Antibody recognition of an ArsR-type helix-turn-helix protein

A serine, placed where a loop turned into a helix, offered both its hydroxyl and its backbone for hydrogen bonding at this site on an HTH arsR-type domain-containing protein. The binder was an antibody Fv. All structures and binding effects described here were predicted by computation, not measured in a laboratory.

Target sequence: MLNHADAIDRIFRALADPTRRGLIERLSAGPAAVGALAEPLDMSLAAVVQHVQVLQEAGLIRTEKVGRVRTCQLAPDAFEPIREWIDARRTPWESRLDALGEVLAERSEPDQE

Starting antibody: VH: QVQLVQSGAEVKKPGASVKVSCKASGYDIADYGMNWMRQAPGQGLEWMGWIALIEDVTKYADKFQGRVTFTLDTSISTAYMELSRLRSDDTAVYYCARGVLKTDAFDYWGQGTLVTVSS VL: DVVMTQSPLSLPVTLGQPASISCRSSQSLLLEEGNNLLHWYLQKPGQSPQLLIYKASDRFSGVPDRFSGSGSGTDFTLKISRVEAEDVGVYYCMQGLYAPYTFGQGTKLEIK

The predicted pose of the binder on its target:
């Protein structure tokens, strides 16, 4: 089982890349085969395959292989972990309108392990 | 082990077509991409495109779009490249090469096929 | 298209001496943390190209460890620690990140 901190790390790493954000935007319009995702890009198939794998490992997309063709789609509730994390940051900040707090160190930090 | 054996040299006239074969052994051609390159005499290497059954993708470099066709016949483990409307600057050695899917490094190459286009 | 620029284009070397070949790309070839899609090939006289180094620094099977690759982003280097007679030929770098795949102009290594 992945812990919650590992899932959030994977999502942020996956979304830090502009190509992967573009793929997510394309998949918001519906499912697409890996080959179709690669077609409008200047990138090699190898590069697109690696980007898809990063998105899948982060839980942001899911894939289904039929024969030799892999179809990608956004995972259900893909963004829920980061939405919850963001809301938790805003909620403490919003509850303390009298105090100036900076954004806390993110859920970085498992250096206490 | 992995081996790519190409068809023999060809001499063609301008305007003709050529079809180069690349027979693979030692692996399943359905699991890798097949790339085509050419090298004009005394020149460097130029990528022409790829075909892969994995992900069902065929891509032609823009320079060759409309003149080149790649096909695969998995029953005899053979890839084909056909280049049409030949002209003298198509004179080159043509290579097939296996691409490793995740890197597209070309780990095994055919021996090359010289195509000479002359009037 | 990504332009790959090699230097030198001609490299005469004395047997047993080191050799170094530079390859520069017009765009970063870094896909992901330590993963550069940059490959090196050797074309010996009268032969087809053969893979030497992939992903900038990984030696292909059977390649002697006197060959090493390094670099990241846009600047890459192939080194031969002690040149042998069988190392004669033309060395090409190639990028595998963008389509179309593009090669450097080649570096002809000769024994002087």
């Amino acid at each position: 089982m992945l812990n919650h901190a590992d899932a959030i790390d994977r999502i942020f790493r996956a979304l830090a890349d502009p190509t992967r954000r573009g793929l997510i935007e394309r998949l918001s319009a519906g499912p697409a085969a890996v080959g179709a995702l690669a077609e409008p890009l200047d990138m090699s198939l190898a590069a697109v395959v690696q980007h898809v794998q990063v998105l899948q490992e982060a839980g942001l997309i899911r894939t289904e292989k039929v024969g030799r063709v892999r179809t990608c789609q956004l995972a259900p509730d893909a963004f829920e972990p980061i939405r919850e994390w963001i809301d938790a940051r805003r909620t403490p900040w919003e509850s303390r309108l009298d105090a100036l707090g900076e954004v806390l160190a993110e859920r970085s930090e498992p250096d206490q392990e | 082990q992995v081996q790519l054996v190409q068809s023999g040299a060809e001499v063609k006239k301008p305007g003709a077509s050529v079809k180069v074969s690349c027979k693979a052994s030692g692996y399943d051609i359905a699991d890798y991409g097949m790339n085509w390159m050419r090298q004009a005499p005394g020149q460097g290497l130029e990528w022409m495109g790829w075909i892969a059954l994995i992900e069902d993708v065929t891509k032609y470099a823009d320079k060759f779009q409309g003149r080149v066709t790649f096909t695969l016949d998995t029953s005899i483990s053979t890839a084909y490249m056909e280049l049409s409307r030949l002209r003298s600057d198509d004179t080159a050695v043509y290579y097939c090469a296996r691409g490793v899917l995740k890197t597209d490094a070309f780990d095994y190459w055919g021996q090359g096929t010289l195509v000479t286009v002359s009037s | 298209d990504v332009v790959m620029t090699q230097s030198p284009l001609s490299l005469p070397v004395t047997l047993g001496q080191p050799a170094s070949i530079s390859c520069r790309s017009s765009q970063s070839l870094l896909l992901e943390e330590g993963n550069n899609l940059l490959h090196w090939y050797l074309q010996k006289p009268g032969q087809s190209p053969q893979l030497l180094i992939y992903k900038a620094s990984d030696r292909f099977s059977g390649v002697p460890d006197r060959f090493s690759g390094s670099g990241s982003g846009t600047d890459f280097t192939l080194k031969i620690s002690r040149v042998e007679a069988e190392d004669v030929g033309v060395y090409y770098c190639m990028q595998g990140l963008y389509a179309p795949y593009t090669f450097g102009q080649g570096t002809k290594l000769e024994i002087k």

Heavy- and light-chain residues carry the prefixes H: and L:, and target residues have none. Numbering runs sequentially along each chain.

In the starting model, CDR-L3 ran along the target loop from D42 to that serine, S44. CDR-L1 and CDR-H3 met the helix that followed, and CDR-H2 reached V34, L45 and R68. This antibody was the first baseline. Each design was made from the baseline and compared with it, and replaced it only if predicted to bind more tightly.

The substitution L:L97S, in CDR-L3, was predicted to hurt binding. The leucine had hydrogen-bonded to S44 through its backbone, and with serine the complex could not be modelled reliably. Since serine has the same backbone groups, the leucine side chain may have helped to position them.

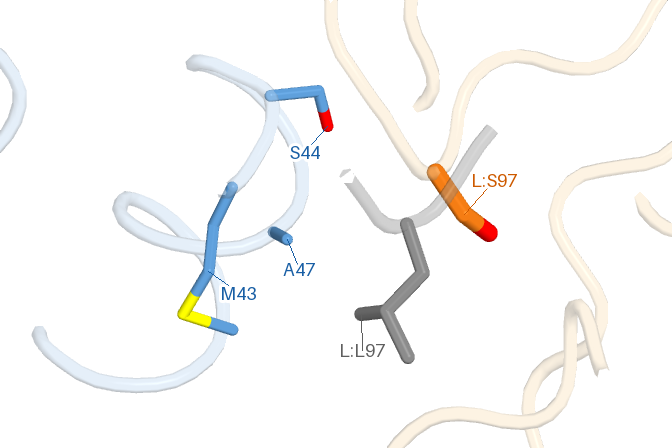
L:L97S beside target M43, S44 and A47, with the old side chain in gray, the new one in orange and target residues in blue. Here and below, any dashes link polar atoms that lie close in one sampled model; some don't hold up in repeat predictions, and the text doesn't count them.

With H:T103Y, in CDR-H3, predicted binding stayed about the same. Threonine had only grazed A46, and tyrosine, for all its added surface, merely brushed A46 and Q50. The threonine was kept.

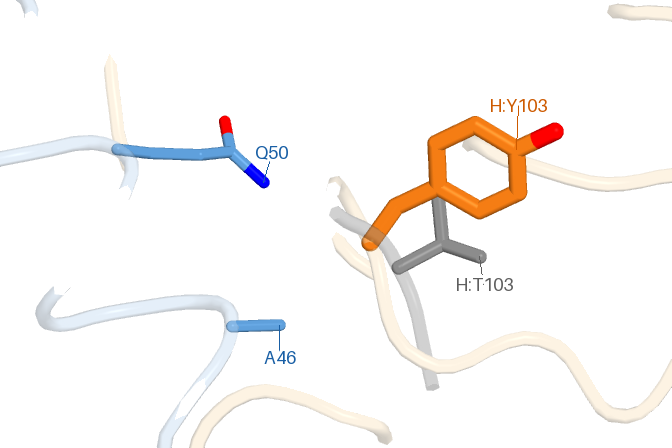
H:T103Y with target A46 and Q50.

The design carrying L:L31A, in CDR-L1, was predicted to bind more weakly. Leucine had rested against A47, Q50 and H51 on one face of the helix. The alanine variant gave no dependable structure, but a lone methyl group was probably too short to cover that patch.

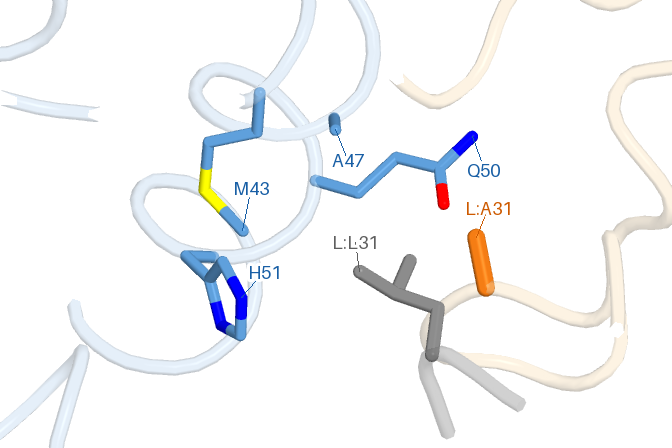
L:L31A with target M43, A47, Q50 and H51.

H:D104M, in CDR-H3, was expected to hurt. Aspartate had sat against A46, and the methionine variant could not be placed on the target with confidence. A longer side chain may have lacked room so close to the helix.

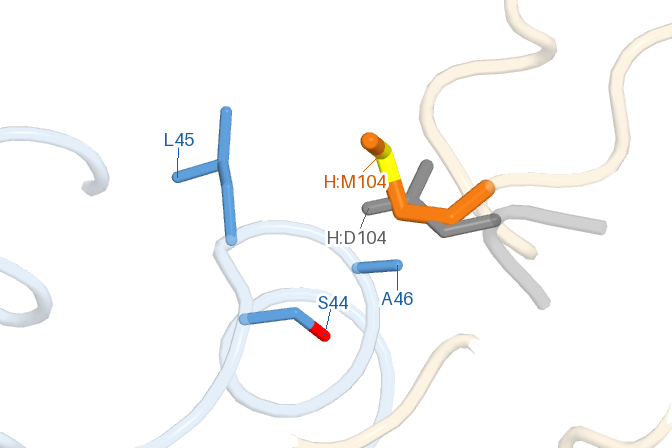
H:D104M with target S44, L45 and A46.

Combining H:D104R with L:N35R gave a design predicted to bind far more weakly. In the baseline, the aspartate had touched A46 and the CDR-L1 asparagine had hydrogen-bonded to Q50. Long, positively charged side chains may have crowded these short-range contacts, but no reliable structure emerged, and the loss could not be assigned to either arginine alone.

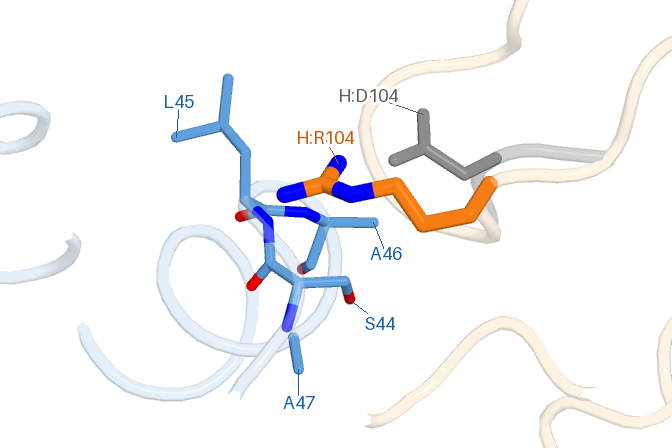
H:D104R, overlaid on the baseline's pose, with target S44, L45, A46 and A47.

H:L53F in CDR-H2, together with L:L31V, made little difference to predicted binding. Phenylalanine gave up the leucine's contact with R68, and valine retained only Q50. H:E55 lost its contacts with V34, R68 and R70, while H:W50 picked up G35 and E39 and H:I54 met V69. The gains may have offset the losses, and neither substitution was carried forward.

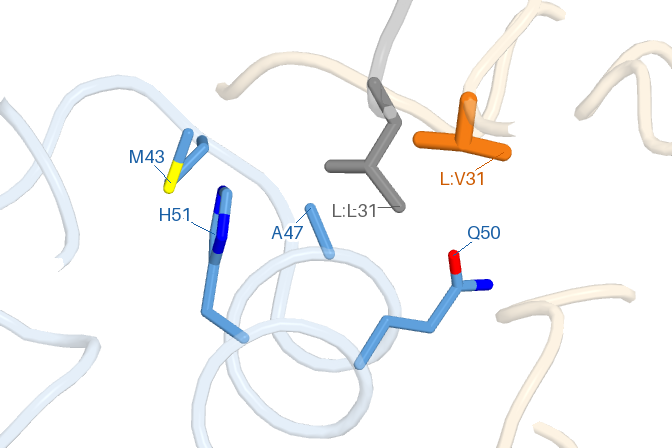
L:L31V with target M43, A47, Q50 and H51.

H:K59Y, in CDR-H2, was expected neither to help nor to hurt. Neither residue made a lasting contact with the target. Elsewhere, H:E55 gained a hydrogen bond to the G35 backbone and a contact with V69, while L:Y98 slipped off D42.

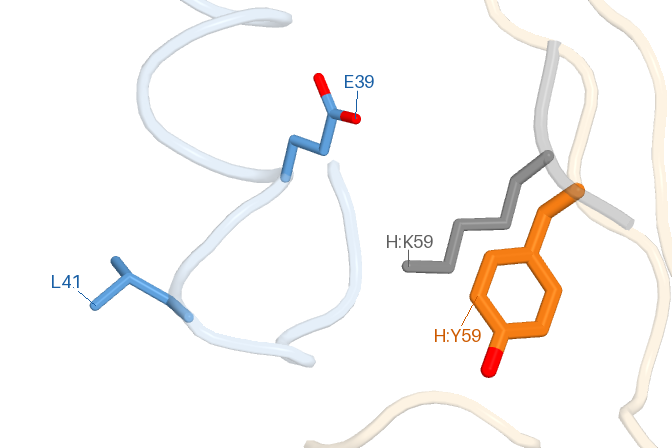
H:K59Y with target E39 and L41.

A design pairing L:Y98K and L:A99V in CDR-L3 was predicted to bind about as tightly as the baseline. Tyrosine had lain against D42 and M43, whereas lysine engaged only D42, adding a salt bridge. Valine preserved the backbone hydrogen bond to D42, but L:L97 lost a bond to S44. Surface charge pairs often barely repay the cost of shedding water, which may have applied here.

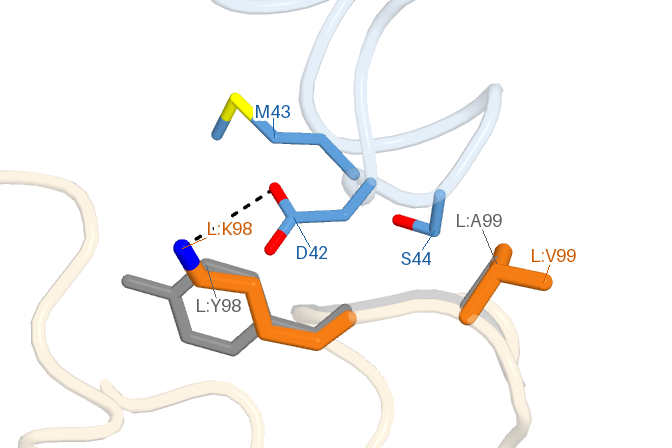
L:Y98K and L:A99V with target D42, M43 and S44.

L:N35H left predicted binding essentially unchanged. Histidine only skimmed Q50, where asparagine had formed a hydrogen bond, and the H:K102 backbone also let go of Q50. A new hydrogen bond from H:D104 to S44 may have compensated. The starting antibody remained the baseline.

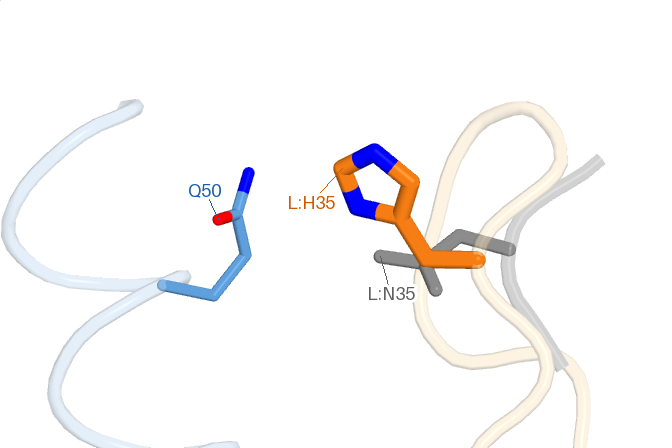
L:N35H with target Q50.

With H:W50L, in CDR-H2, the antibody was predicted to bind more tightly. Tryptophan had leaned on L45, while leucine found no steady partner on the target. L:L97 came to rest against M43, and H:L53 left R68. These contacts did not readily explain the gain, although removing a bulky ring may have let neighboring loops settle. This design became the baseline.

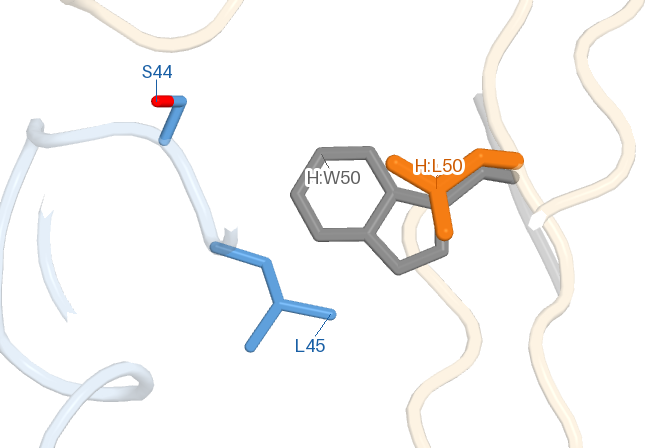
H:W50L with target S44 and L45.

The CDR-L1 pair L:L31Y and L:E32Q was expected to hurt considerably. Tyrosine kept Q50 but not A47 or H51, and neutral glutamine traded the salt bridge with R20 for glancing contacts with R20, Q50 and V54. Hydrogen bonds from H:K102 to Q50 and Q53, and from L:N35 to Q50, also disappeared. New bonds from H:K59 and H:D104 to the backbones of L41 and A46, respectively, apparently fell short of compensating. The larger ring, the missing charge or both could have been responsible.

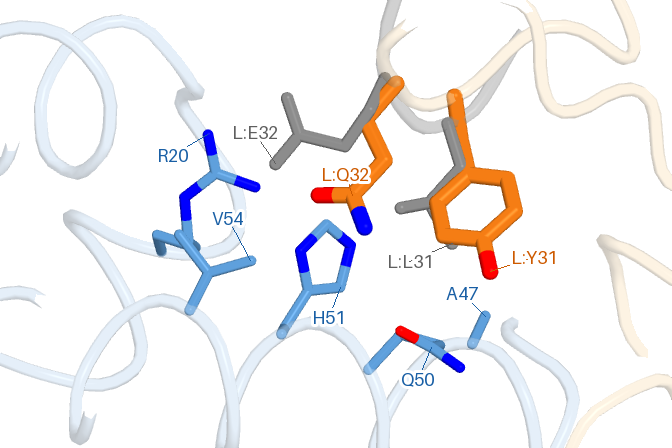
L:L31Y and L:E32Q with target R20, A47, Q50, H51 and V54.

H:I54L, in CDR-H2, was expected to help. Isoleucine had scarcely reached K65 and R68, whereas leucine packed against K65 and R70 and formed a backbone-to-backbone hydrogen bond with R70. H:E55 shifted its hydrogen bonding from R68 and R70 to G35, H:D56 met V69, H:K102 settled against Q53, and H:A30 left R68. Moving the side-chain branch one carbon outward may have let the loop lie more comfortably along the target strand. The substitution joined H:W50L in the baseline.

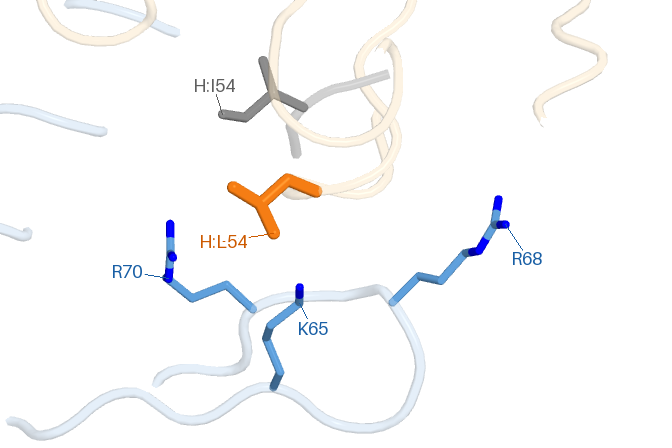
H:I54L with target K65, R68 and R70.

A design combining H:D104G with L:Y101L, in CDR-L3, was predicted to bind more tightly. Aspartate had packed against A46 and tyrosine against S44, and their smaller replacements touched the same residues only lightly. With no new contact to account for the gain, relief of crowding or a lower cost of burying polar groups was a possible cause. Neither substitution was tried alone, and both entered the baseline.

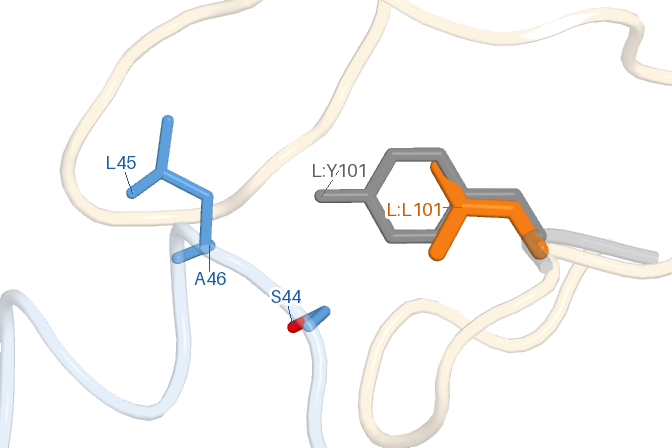
L:Y101L with target S44, L45 and A46.

Predicted binding hardly moved with H:K102A, in CDR-H3. Alanine kept the backbone hydrogen bond to Q50 but lost the lysine's bonding and packing with Q53. L:L31 also left A47, and L:L97 lost a bond to S44. The lysine side chain thus seemed to add little on balance, though it stayed in the baseline.

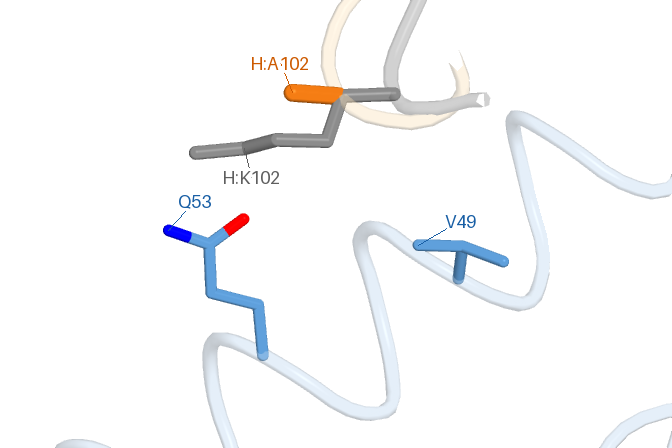
H:K102A with target V49 and Q53.

H:E55F, in CDR-H2, was expected to have no clear effect. Like glutamate, phenylalanine touched V34 and L45 and bonded to G35 through its backbone. The ring also reached V49 and R70, and H:D28 formed a salt bridge with R68. Why the added contacts brought no benefit was unclear, and glutamate was retained.

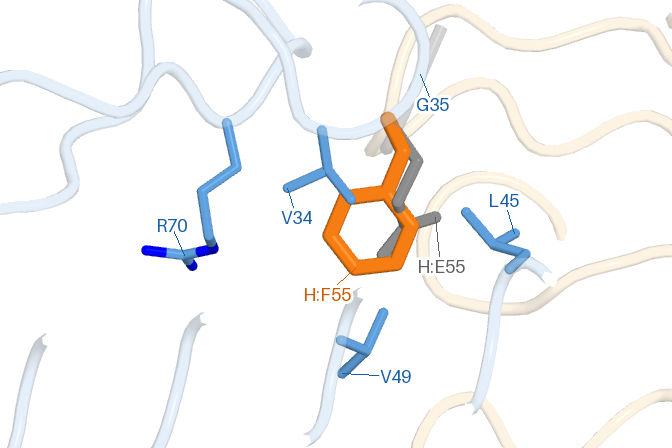
H:E55F with target V34, G35, L45, V49 and R70.

L:N35M with L:A99L gave a design predicted to bind much like the baseline. Methionine replaced the hydrogen bond to Q50 with a faint contact, while leucine kept the backbone bond to D42 and added packing against S44. The effects may have cancelled, or both may have been small, and the baseline stood.

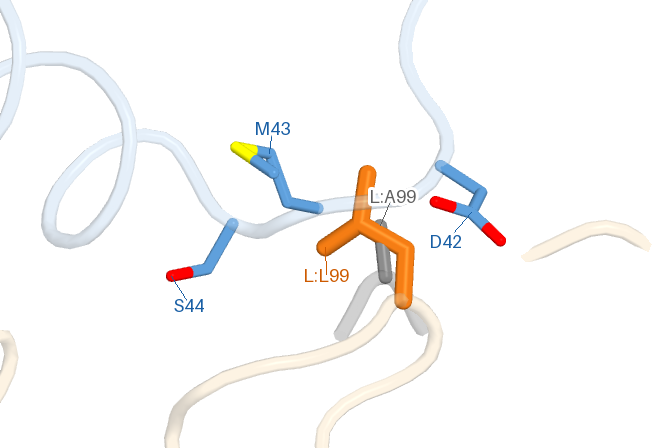
L:A99L with target D42, M43 and S44.

The best design of the series carried H:W50L, H:I54L, H:D104G and L:Y101L. It was predicted to bind far more tightly than the starting antibody, and its interface was modelled with confidence.

Final antibody: VH: QVQLVQSGAEVKKPGASVKVSCKASGYDIADYGMNWMRQAPGQGLEWMGLIALLEDVTKYADKFQGRVTFTLDTSISTAYMELSRLRSDDTAVYYCARGVLKTGAFDYWGQGTLVTVSS VL: DVVMTQSPLSLPVTLGQPASISCRSSQSLLLEEGNNLLHWYLQKPGQSPQLLIYKASDRFSGVPDRFSGSGSGTDFTLKISRVEAEDVGVYYCMQGLYAPLTFGQGTKLEIK

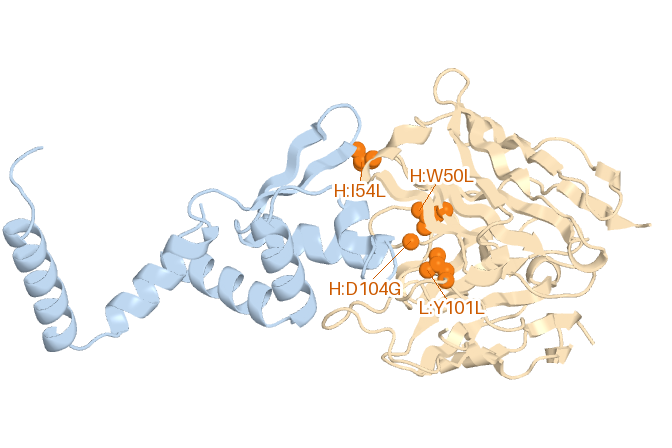
The whole final complex, with the target in pale blue, the antibody in pale orange and the side chains that differ from the start as orange spheres.

Overall, the predictions favored a binder that met the target's backbone with its own. L:G96, L:L97 and L:A99 bonded to the D42 to S44 loop, with leucine preferred over serine at L:97. H:L54 and H:E55 bonded to R70 and G35, with leucine preferred over isoleucine at H:54. Along the helix, the favored arrangement had a medium-sized aliphatic residue at L:31, an acidic L:E32 facing R20 and the H:K102 backbone bonded to Q50. Near S44, L45 and A46, less bulk was favored: leucine at H:50, and glycine at H:104 together with leucine at L:101.

The predictions argued against long side chains at H:104, alanine at L:31, and tyrosine there combined with loss of the neighboring negative charge. Aromatic rings at H:55, H:59 or H:103 were tolerated but offered no predicted advantage. At this site, side chains that fitted appeared to matter more than side chains that touched more of the target.